# Side-chain swaps in a minibinder for a TIGR03792 family protein

The target, a TIGR03792 family protein from Eubacteriales: MELKHINKLEKPIAVEEIRVMVSPDWVDRWVELDDEVWTSRLKVSEGFLGKEIWISRDVPGEINVVIYWADYDIWQSHDKSGWCIELDQQMEQRMEGHLLSMEFKFKKNQNFKCYEMSNL

The starting minibinder, 86 residues long: MDENLSPSFRPYLESLSPEARELMLELRRRYIAANAGKISEKEVDRLFFVLGQRARRGFSEEEVEAFKEKYGPELIDTFLRIAEAQ

The two are predicted to dock like this:
């Protein structure tokens, strides 16, 4: 099978992955708040391609967030005013002590070559 | 042991080396004192938790400059130094 989809990704996309731990009974609430606080803002941001939320079935309270950006430099430019820091603070506040950890899986200066393979 | 630390900030502190933890606790004390009446201890812990995580990922040069202006150079330099050492 040839990689017929290589040409769809002629330049790298950027991927952001964040592992979040919350109190297990607050997972659904976190998803609601994340949509209200983060996704509502991200979806109007230049370069935002999409977002996935993965709820672990094995580790109670574990959430992995994956965000796709069209361009690394566009992604890196968004937090100059501190709006991402402000939204993180809103999440912590509104989670009422149930946001336990937040770990960025990739360094800010990491870059990726990306391929997409699809039946579409 | 300060039981009043936020549930998010305490695990961050516990993840630090003993030297980095002492630096961070001293920085916290000074920041609370300098901003008395303007920000609560809970709000400081929230900011420090967020800054700790994002410094671990790293800031661009432009972000470092902007954040030093917004939060103060000592705060940003300390978070970056601790993140680099860990």
């Amino acid at each position: 099978m040839e990689l017929k989809h290589i040409n769809k990704l002629e330049k790298p996309i950027a991927v952001e992955e964040i592992r979040v731990m919350v109190s297990p009974d607050w997972v659904d609430r976190w998803v609601e708040l994340d949509d209200e606080v983060w996704t509502s803002r991200l979806k109007v941001s230049e370069g935002f391609l999409g977002k996935e939320i993965w709820i672990s079935r094995d580790v109670p309270g574990e959430i992995n967030v994956v965000i796709y950006w069209a361009d690394y430099d566009i992604w890196q430019s968004h937090d100059k005013s501190g709006w991402c820091i402000e939204l993180d603070q809103q999440m912590e506040q509104r989670m009422e002590g149930h946001l336990l950890s937040m770990e960025f899986k990739f360094k800010k200066n990491q870059n990726f070559k990306c391929y997409e393979m699809s039946n579409l | 042991m300060d039981e009043n630390l936020s549930p998010s900030f305490r695990p961050y502190l516990e993840s630090l080396s003993p030297e980095a933890r002492e630096l961070m606790l001293e920085l916290r004390r000074r920041y609370i004192a300098a901003n008395a009446g303007k920000i609560s201890e809970k709000e400081v812990d929230r900011l420090f938790f967020v800054l700790g995580q994002r410094a671990r990922r790293g800031f661009s040069e432009e972000e470092v400059e902007a954040f030093k202006e917004k939060y103060g150079p000592e705060l940003i330099d300390t978070f970056l130094r601790i993140a680099e050492a860990q």

The site combines a target helix carrying Ile85, Asp88, Gln89 and Glu92, a strand carrying Ser101, Met102 and Phe104, and loops around Asp79 and Lys108. The binder meets it mainly with its third and fourth helices. All structures and effects here come from prediction and computed interface scoring, not measurement.

Each trial compares one swap in the binder with the baseline, the best design so far.

## Proline in place of Arg46

Q: Is the variant with proline in place of Arg46 predicted to bind the target more strongly?

A: No, it appears to bind far more weakly. Arg46, in the binder's third helix, forms a salt bridge with target Glu92 and lies against Gln89 and Gln93. Proline loses the bridge and the Gln89 contact. It also lacks a backbone amide hydrogen, so it may disturb the helix.

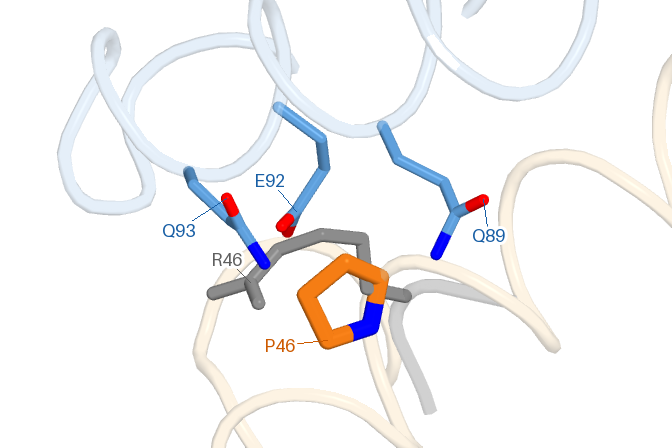
Proline (orange) in place of Arg46 (gray), with target Gln89, Glu92 and Gln93 in blue. Each close-up shows one of several predicted models, with close polar atoms joined by dashes; the text goes by what most predictions agree on, which may be fewer bonds.

## Tryptophan in place of Val50

Q: If tryptophan in place of Val50 were the only difference from the baseline, would predicted binding remain the same?

A: No, it would decrease sharply. Val50, on the third helix, nestles among target Ile85, Asp88 and Gln89. With tryptophan the binder cannot be placed reliably, suggesting that the large indole does not fit there.

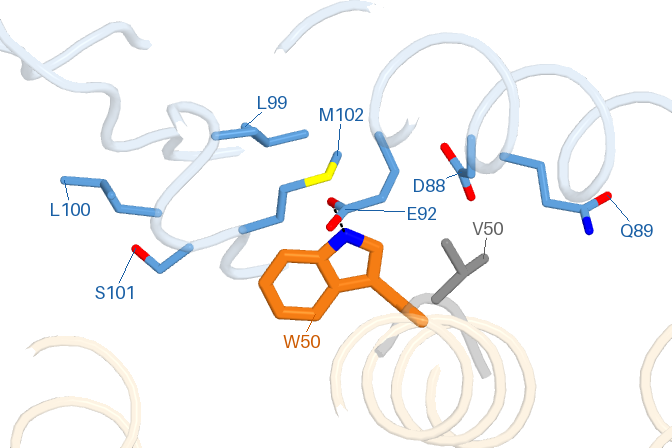
Tryptophan in place of Val50, with target Asp88, Gln89, Glu92 and Met102.

## Isoleucine in place of Glu43

Q: Does isoleucine in place of Glu43 give better predicted affinity than the baseline has?

A: No, much poorer predicted affinity. Glu43, on the third helix, only grazes target Gln89, yet replacing this acid with a hydrophobic side chain leaves the binder's placement uncertain. The contacts do not explain the loss.

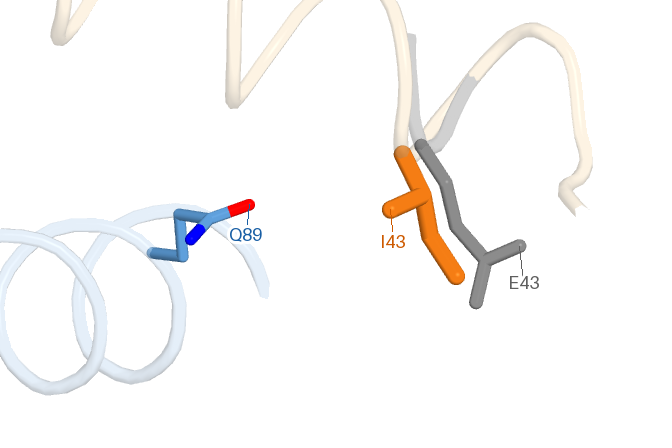
Isoleucine in place of Glu43, overlaid on the earlier design's pose, with target Gln89.

## Phenylalanine in place of Val50

Q: Is the variant with phenylalanine in place of Val50 predicted to bind more strongly?

A: No, it appears to bind far more weakly. Valine's fit against target Ile85, Asp88 and Gln89 gives way to an unreliable complex. Like tryptophan, phenylalanine probably brings too much bulk between the helices.

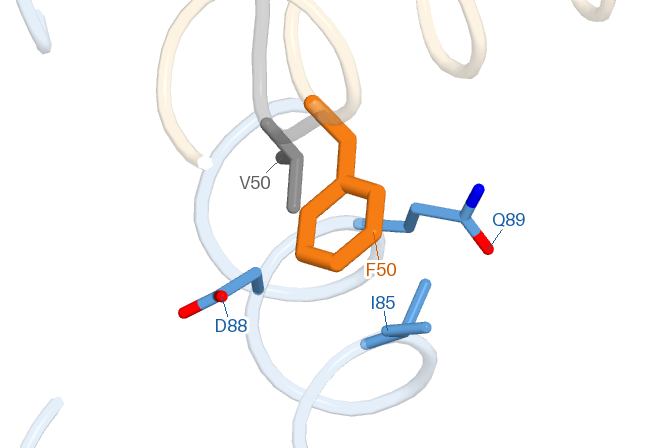
Phenylalanine in place of Val50, with target Ile85, Asp88 and Gln89.

## Glutamate in place of Arg57

Q: With glutamate in place of Arg57 as the only change, would predicted binding remain the same?

A: No, it would fall steeply. Arg57, on the third helix, pairs with target Glu16, touches Phe104, Lys107 and Lys108, and shares a backbone hydrogen bond with Lys108. The variant has no dependable binding arrangement. Glutamate is shorter, and its reversed charge may repel the target's nearby acids.

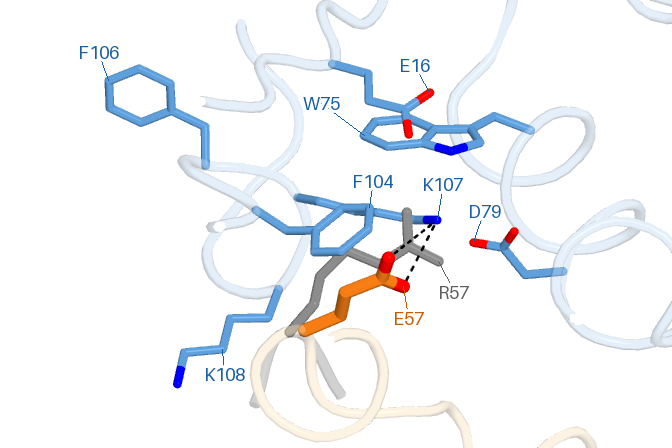
Glutamate in place of Arg57, with target Glu16, Asp79, Phe104 and Lys108.

## Tyrosine in place of Arg54

Q: Does tyrosine in place of Arg54 give better predicted affinity than the baseline has?

A: Yes, better predicted affinity. Arg54, on the third helix, contacts target Cys84 and Phe104 and forms a salt bridge with Asp88. Tyrosine keeps these neighbours, adds target Ile85, and hydrogen-bonds to Asp88 and the Cys84 backbone.

A ring tipped with a hydroxyl seems to suit this partly hydrophobic, partly polar patch, even though binder Arg57 loses its bridge to target Glu16. Tyr54 joins the baseline.

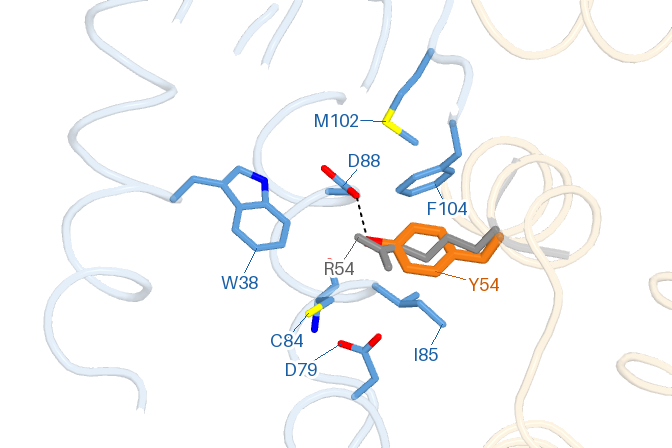
Tyrosine in place of Arg54, with target Cys84, Ile85, Asp88 and Phe104.

## Lysine in place of Arg46

Q: Is the variant with lysine in place of Arg46 predicted to bind more strongly?

A: No, it appears to bind much more weakly. Lysine gains a hydrogen bond to target Gln93 but, like proline, loses the Glu92 salt bridge and the Gln89 contact. Positive charge alone seems insufficient, and arginine's reach and broad guanidinium group may be what matters.

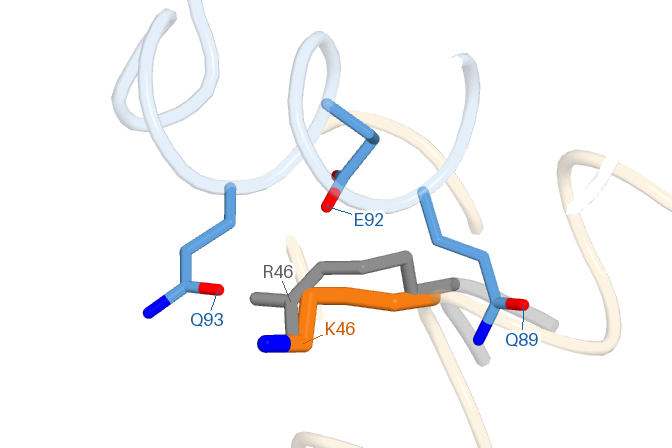
Lysine in place of Arg46, with target Gln89, Glu92 and Gln93.

## Aspartate in place of Glu63

Q: If aspartate in place of Glu63 were the only difference, would predicted binding remain the same?

A: Yes, it would stay about the same. Either acid at this fourth-helix position forms a salt bridge with target Lys108 while sitting near the like-charged Asp79. The shorter aspartate loses some packing, but keeping the charge pair may be enough. The baseline retains Glu63.

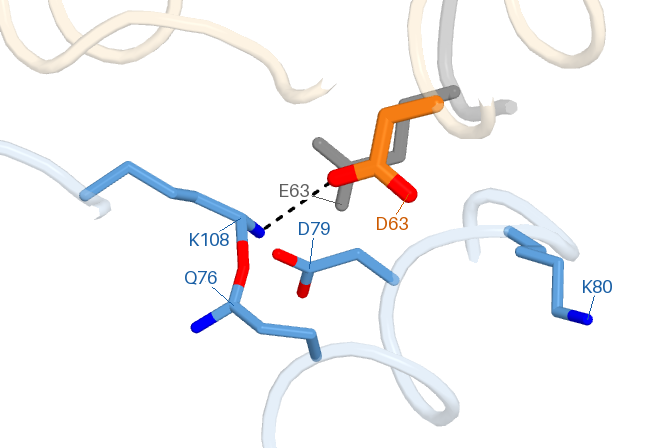
Aspartate in place of Glu63, with target Asp79, Lys80 and Lys108.

## Isoleucine in place of Phe49

Q: Does isoleucine in place of Phe49 give better predicted affinity than the baseline has?

A: No, poorer predicted affinity. Phe49 reaches from the third helix to target Ser101 and Met102, whereas isoleucine only brushes Glu92. Binder Arg46 also loses its salt bridge to that glutamate. Hydrophobic character apparently cannot substitute for the ring's reach.

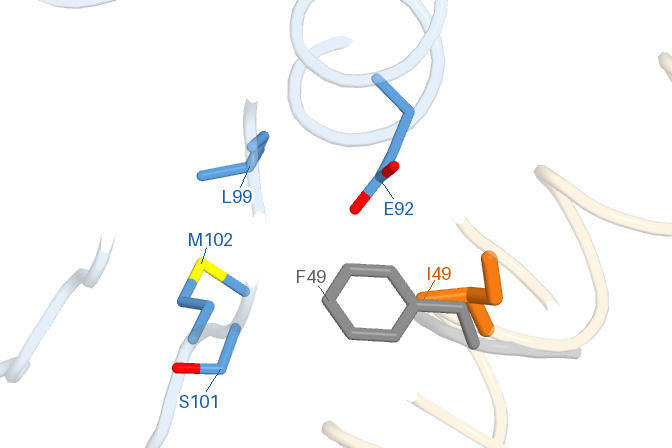
Isoleucine in place of Phe49, with target Glu92, Ser101 and Met102.

## Threonine in place of Ser8

Q: Is the variant with threonine in place of Ser8 predicted to bind more strongly?

A: No, it appears comparable. Ser8, in the first helix, hydrogen-bonds to target Glu92. Threonine, which also has a hydroxyl, keeps that bond, rests against Glu92 and adds a hydrogen bond to the target's Leu99 backbone. The additions bring no clear benefit, and Ser8 stays.

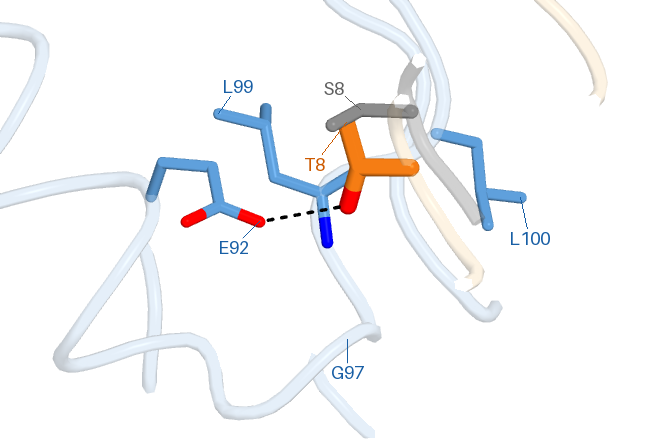
Threonine in place of Ser8, with target Glu92 and Leu99.

## Phenylalanine in place of Tyr71

Q: With phenylalanine in place of Tyr71 as the only change, would predicted binding remain the same?

A: Yes, it would be roughly unchanged. Either ring leans from the fourth helix onto target Ile85, so the hydroxyl looks dispensable. Contacts shift elsewhere with little net effect, and the baseline keeps Tyr71.

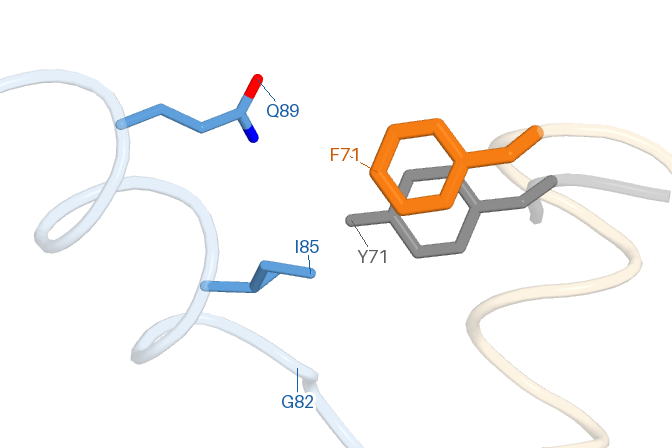
Phenylalanine in place of Tyr71, with target Gly82, Ile85 and Gln89.

## Histidine in place of Arg57

Q: Does histidine in place of Arg57 give better predicted affinity than the baseline has?

A: No, poorer predicted affinity. In this baseline, Arg57 forms a salt bridge with target Asp79 and still lies along Phe104, Lys107 and Lys108. Histidine trades all this, and the backbone bond to Lys108, for contact with target Glu103. As with glutamate, losing length and positive charge is a plausible cause.

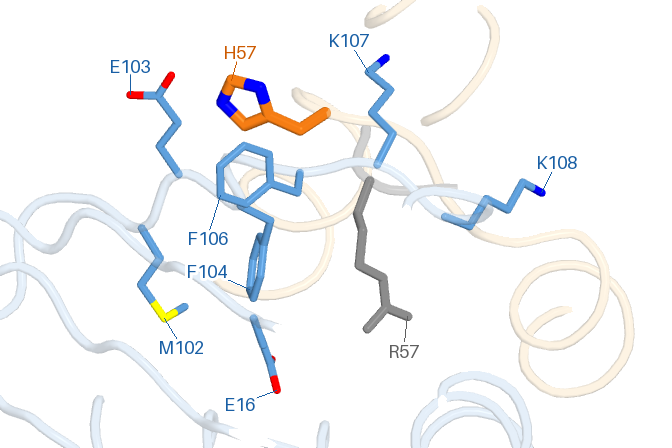
Histidine in place of Arg57, with target Glu103, Phe104, Lys107 and Lys108.

## Alanine in place of Val50

Q: Is the variant with alanine in place of Val50 predicted to bind more strongly?

A: No, it appears to bind far more weakly, and no convincing complex emerges. Alanine's methyl probably underfills the space beside target Ile85, Asp88 and Gln89. Together with the aromatic swaps, this points to a narrow size preference.

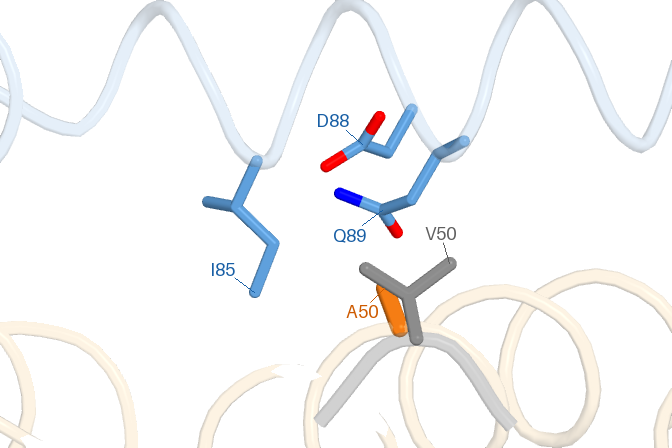
Alanine in place of Val50, with target Ile85, Asp88 and Gln89.

## Serine in place of Phe49

Q: If serine in place of Phe49 were the only difference, would predicted binding remain the same?

A: No, it would drop sharply. Small, polar serine gives up target Ser101 and Met102 and scarcely reaches Glu92. Binder Arg46 again loses its salt bridge, suggesting that the ring helps position its neighbours too.

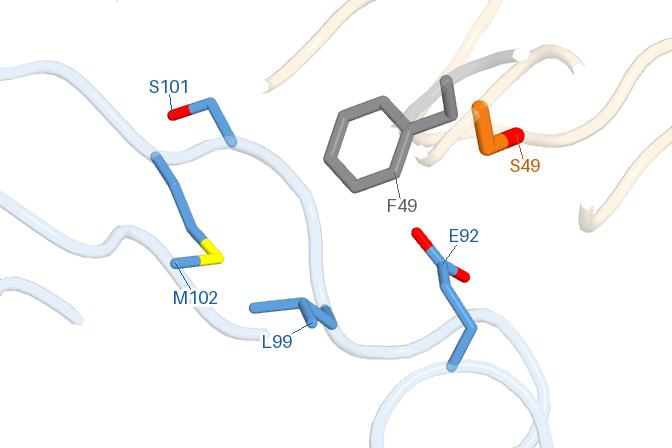
Serine in place of Phe49, with target Glu92, Ser101 and Met102.

## Tyrosine in place of Phe67

Q: Does tyrosine in place of Phe67 give better predicted affinity than the baseline has?

A: Yes, better predicted affinity. Phe67, on the fourth helix, touches target Gly82 and Ile85. Tyrosine keeps Ile85 and exchanges Gly82 for Asp79, to which it donates a hydrogen bond.

Binder Ser60, in a loop, also gains contact with target Gln76 and Lys108, including a hydrogen bond to the Gln76 backbone. The added hydroxyl may help seat this whole region. Tyr67 joins Tyr54 in the baseline.

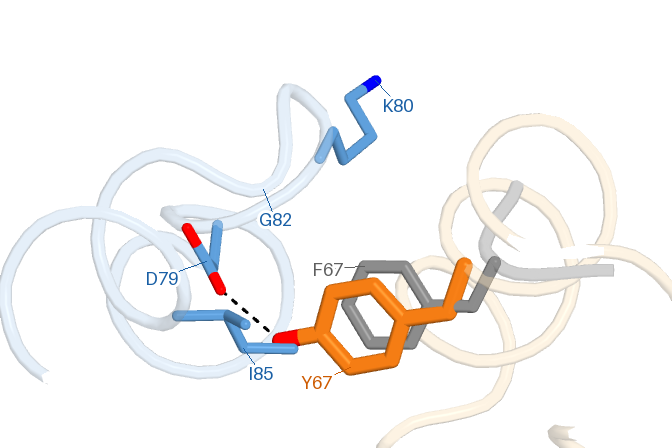
Tyrosine in place of Phe67, with target Asp79, Gly82 and Ile85.

## Valine in place of Phe49

Q: Is the variant with valine in place of Phe49 predicted to bind more strongly?

A: No, it appears to bind much more weakly. Phe49 now touches target Glu92, Ser101 and Met102, and valine retains only Glu92. Like isoleucine and serine, it seems too short to reach the strand, and binder Arg46 again loses its salt bridge.

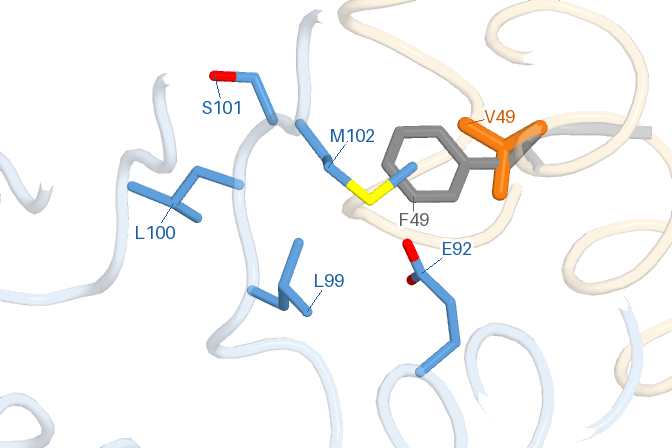
Valine in place of Phe49, with target Glu92, Ser101 and Met102.

## Histidine in place of Leu47

Q: With histidine in place of Leu47 as the only change, would predicted binding remain the same?

A: No, it would decrease greatly. Leu47, on the third helix, rests against target Gln89, and histidine makes a hydrogen bond there instead. Farther away, binder Arg57 and Ser60 lose their bonds to the target backbone. The polar ring may shift the binder enough to outweigh the contacts it gains.

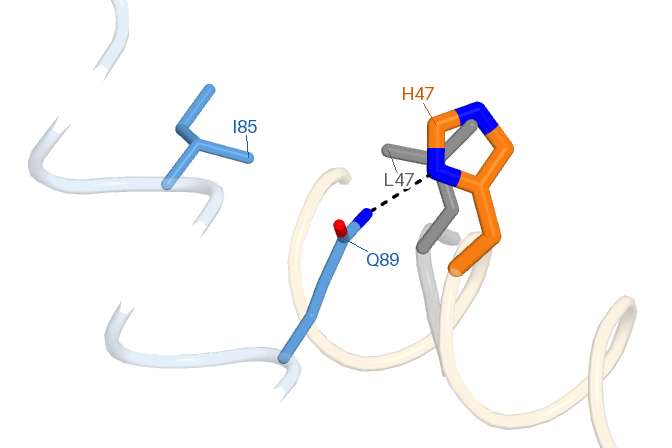
Histidine in place of Leu47, with target Ile85 and Gln89.

## The resulting design

The best design has tyrosine in place of both Arg54 and Phe67. It is predicted to bind far better than the start, with a confidently modelled interface.

Its sequence: MDENLSPSFRPYLESLSPEARELMLELRRRYIAANAGKISEKEVDRLFFVLGQYARRGFSEEEVEAYKEKYGPELIDTFLRIAEAQ

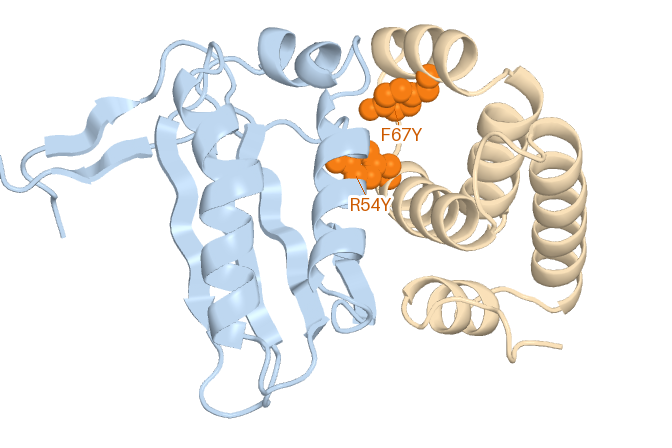
The final complex, with the target pale blue, the binder pale orange, and binder Tyr54 and Tyr67 as orange spheres.

## What this target wants from a binder

The predictions favor a closely fitted third helix on the binder. That means arginine at 46 to pair with target Glu92, nonpolar leucine at 47 against Gln89, and an aromatic ring at 49 to reach Ser101 and Met102. Valine's size suits binder position 50, while long, positive arginine suits 57, beside target Phe104 and Lys108.

They also favor tyrosine at binder positions 54 and 67, where a ring can meet target Ile85 while its hydroxyl bonds to Asp88 or Asp79, respectively. Conservative swaps at binder positions 8, 63 and 71 look tolerable.

The swaps to avoid in the binder, on these predictions, are proline or even lysine at 46, histidine at 47, smaller nonaromatic residues at 49, alanine or bulky rings at 50, and glutamate or histidine at 57. Isoleucine at 43 is also disfavored, a reminder that a residue with little target contact is not necessarily free to change.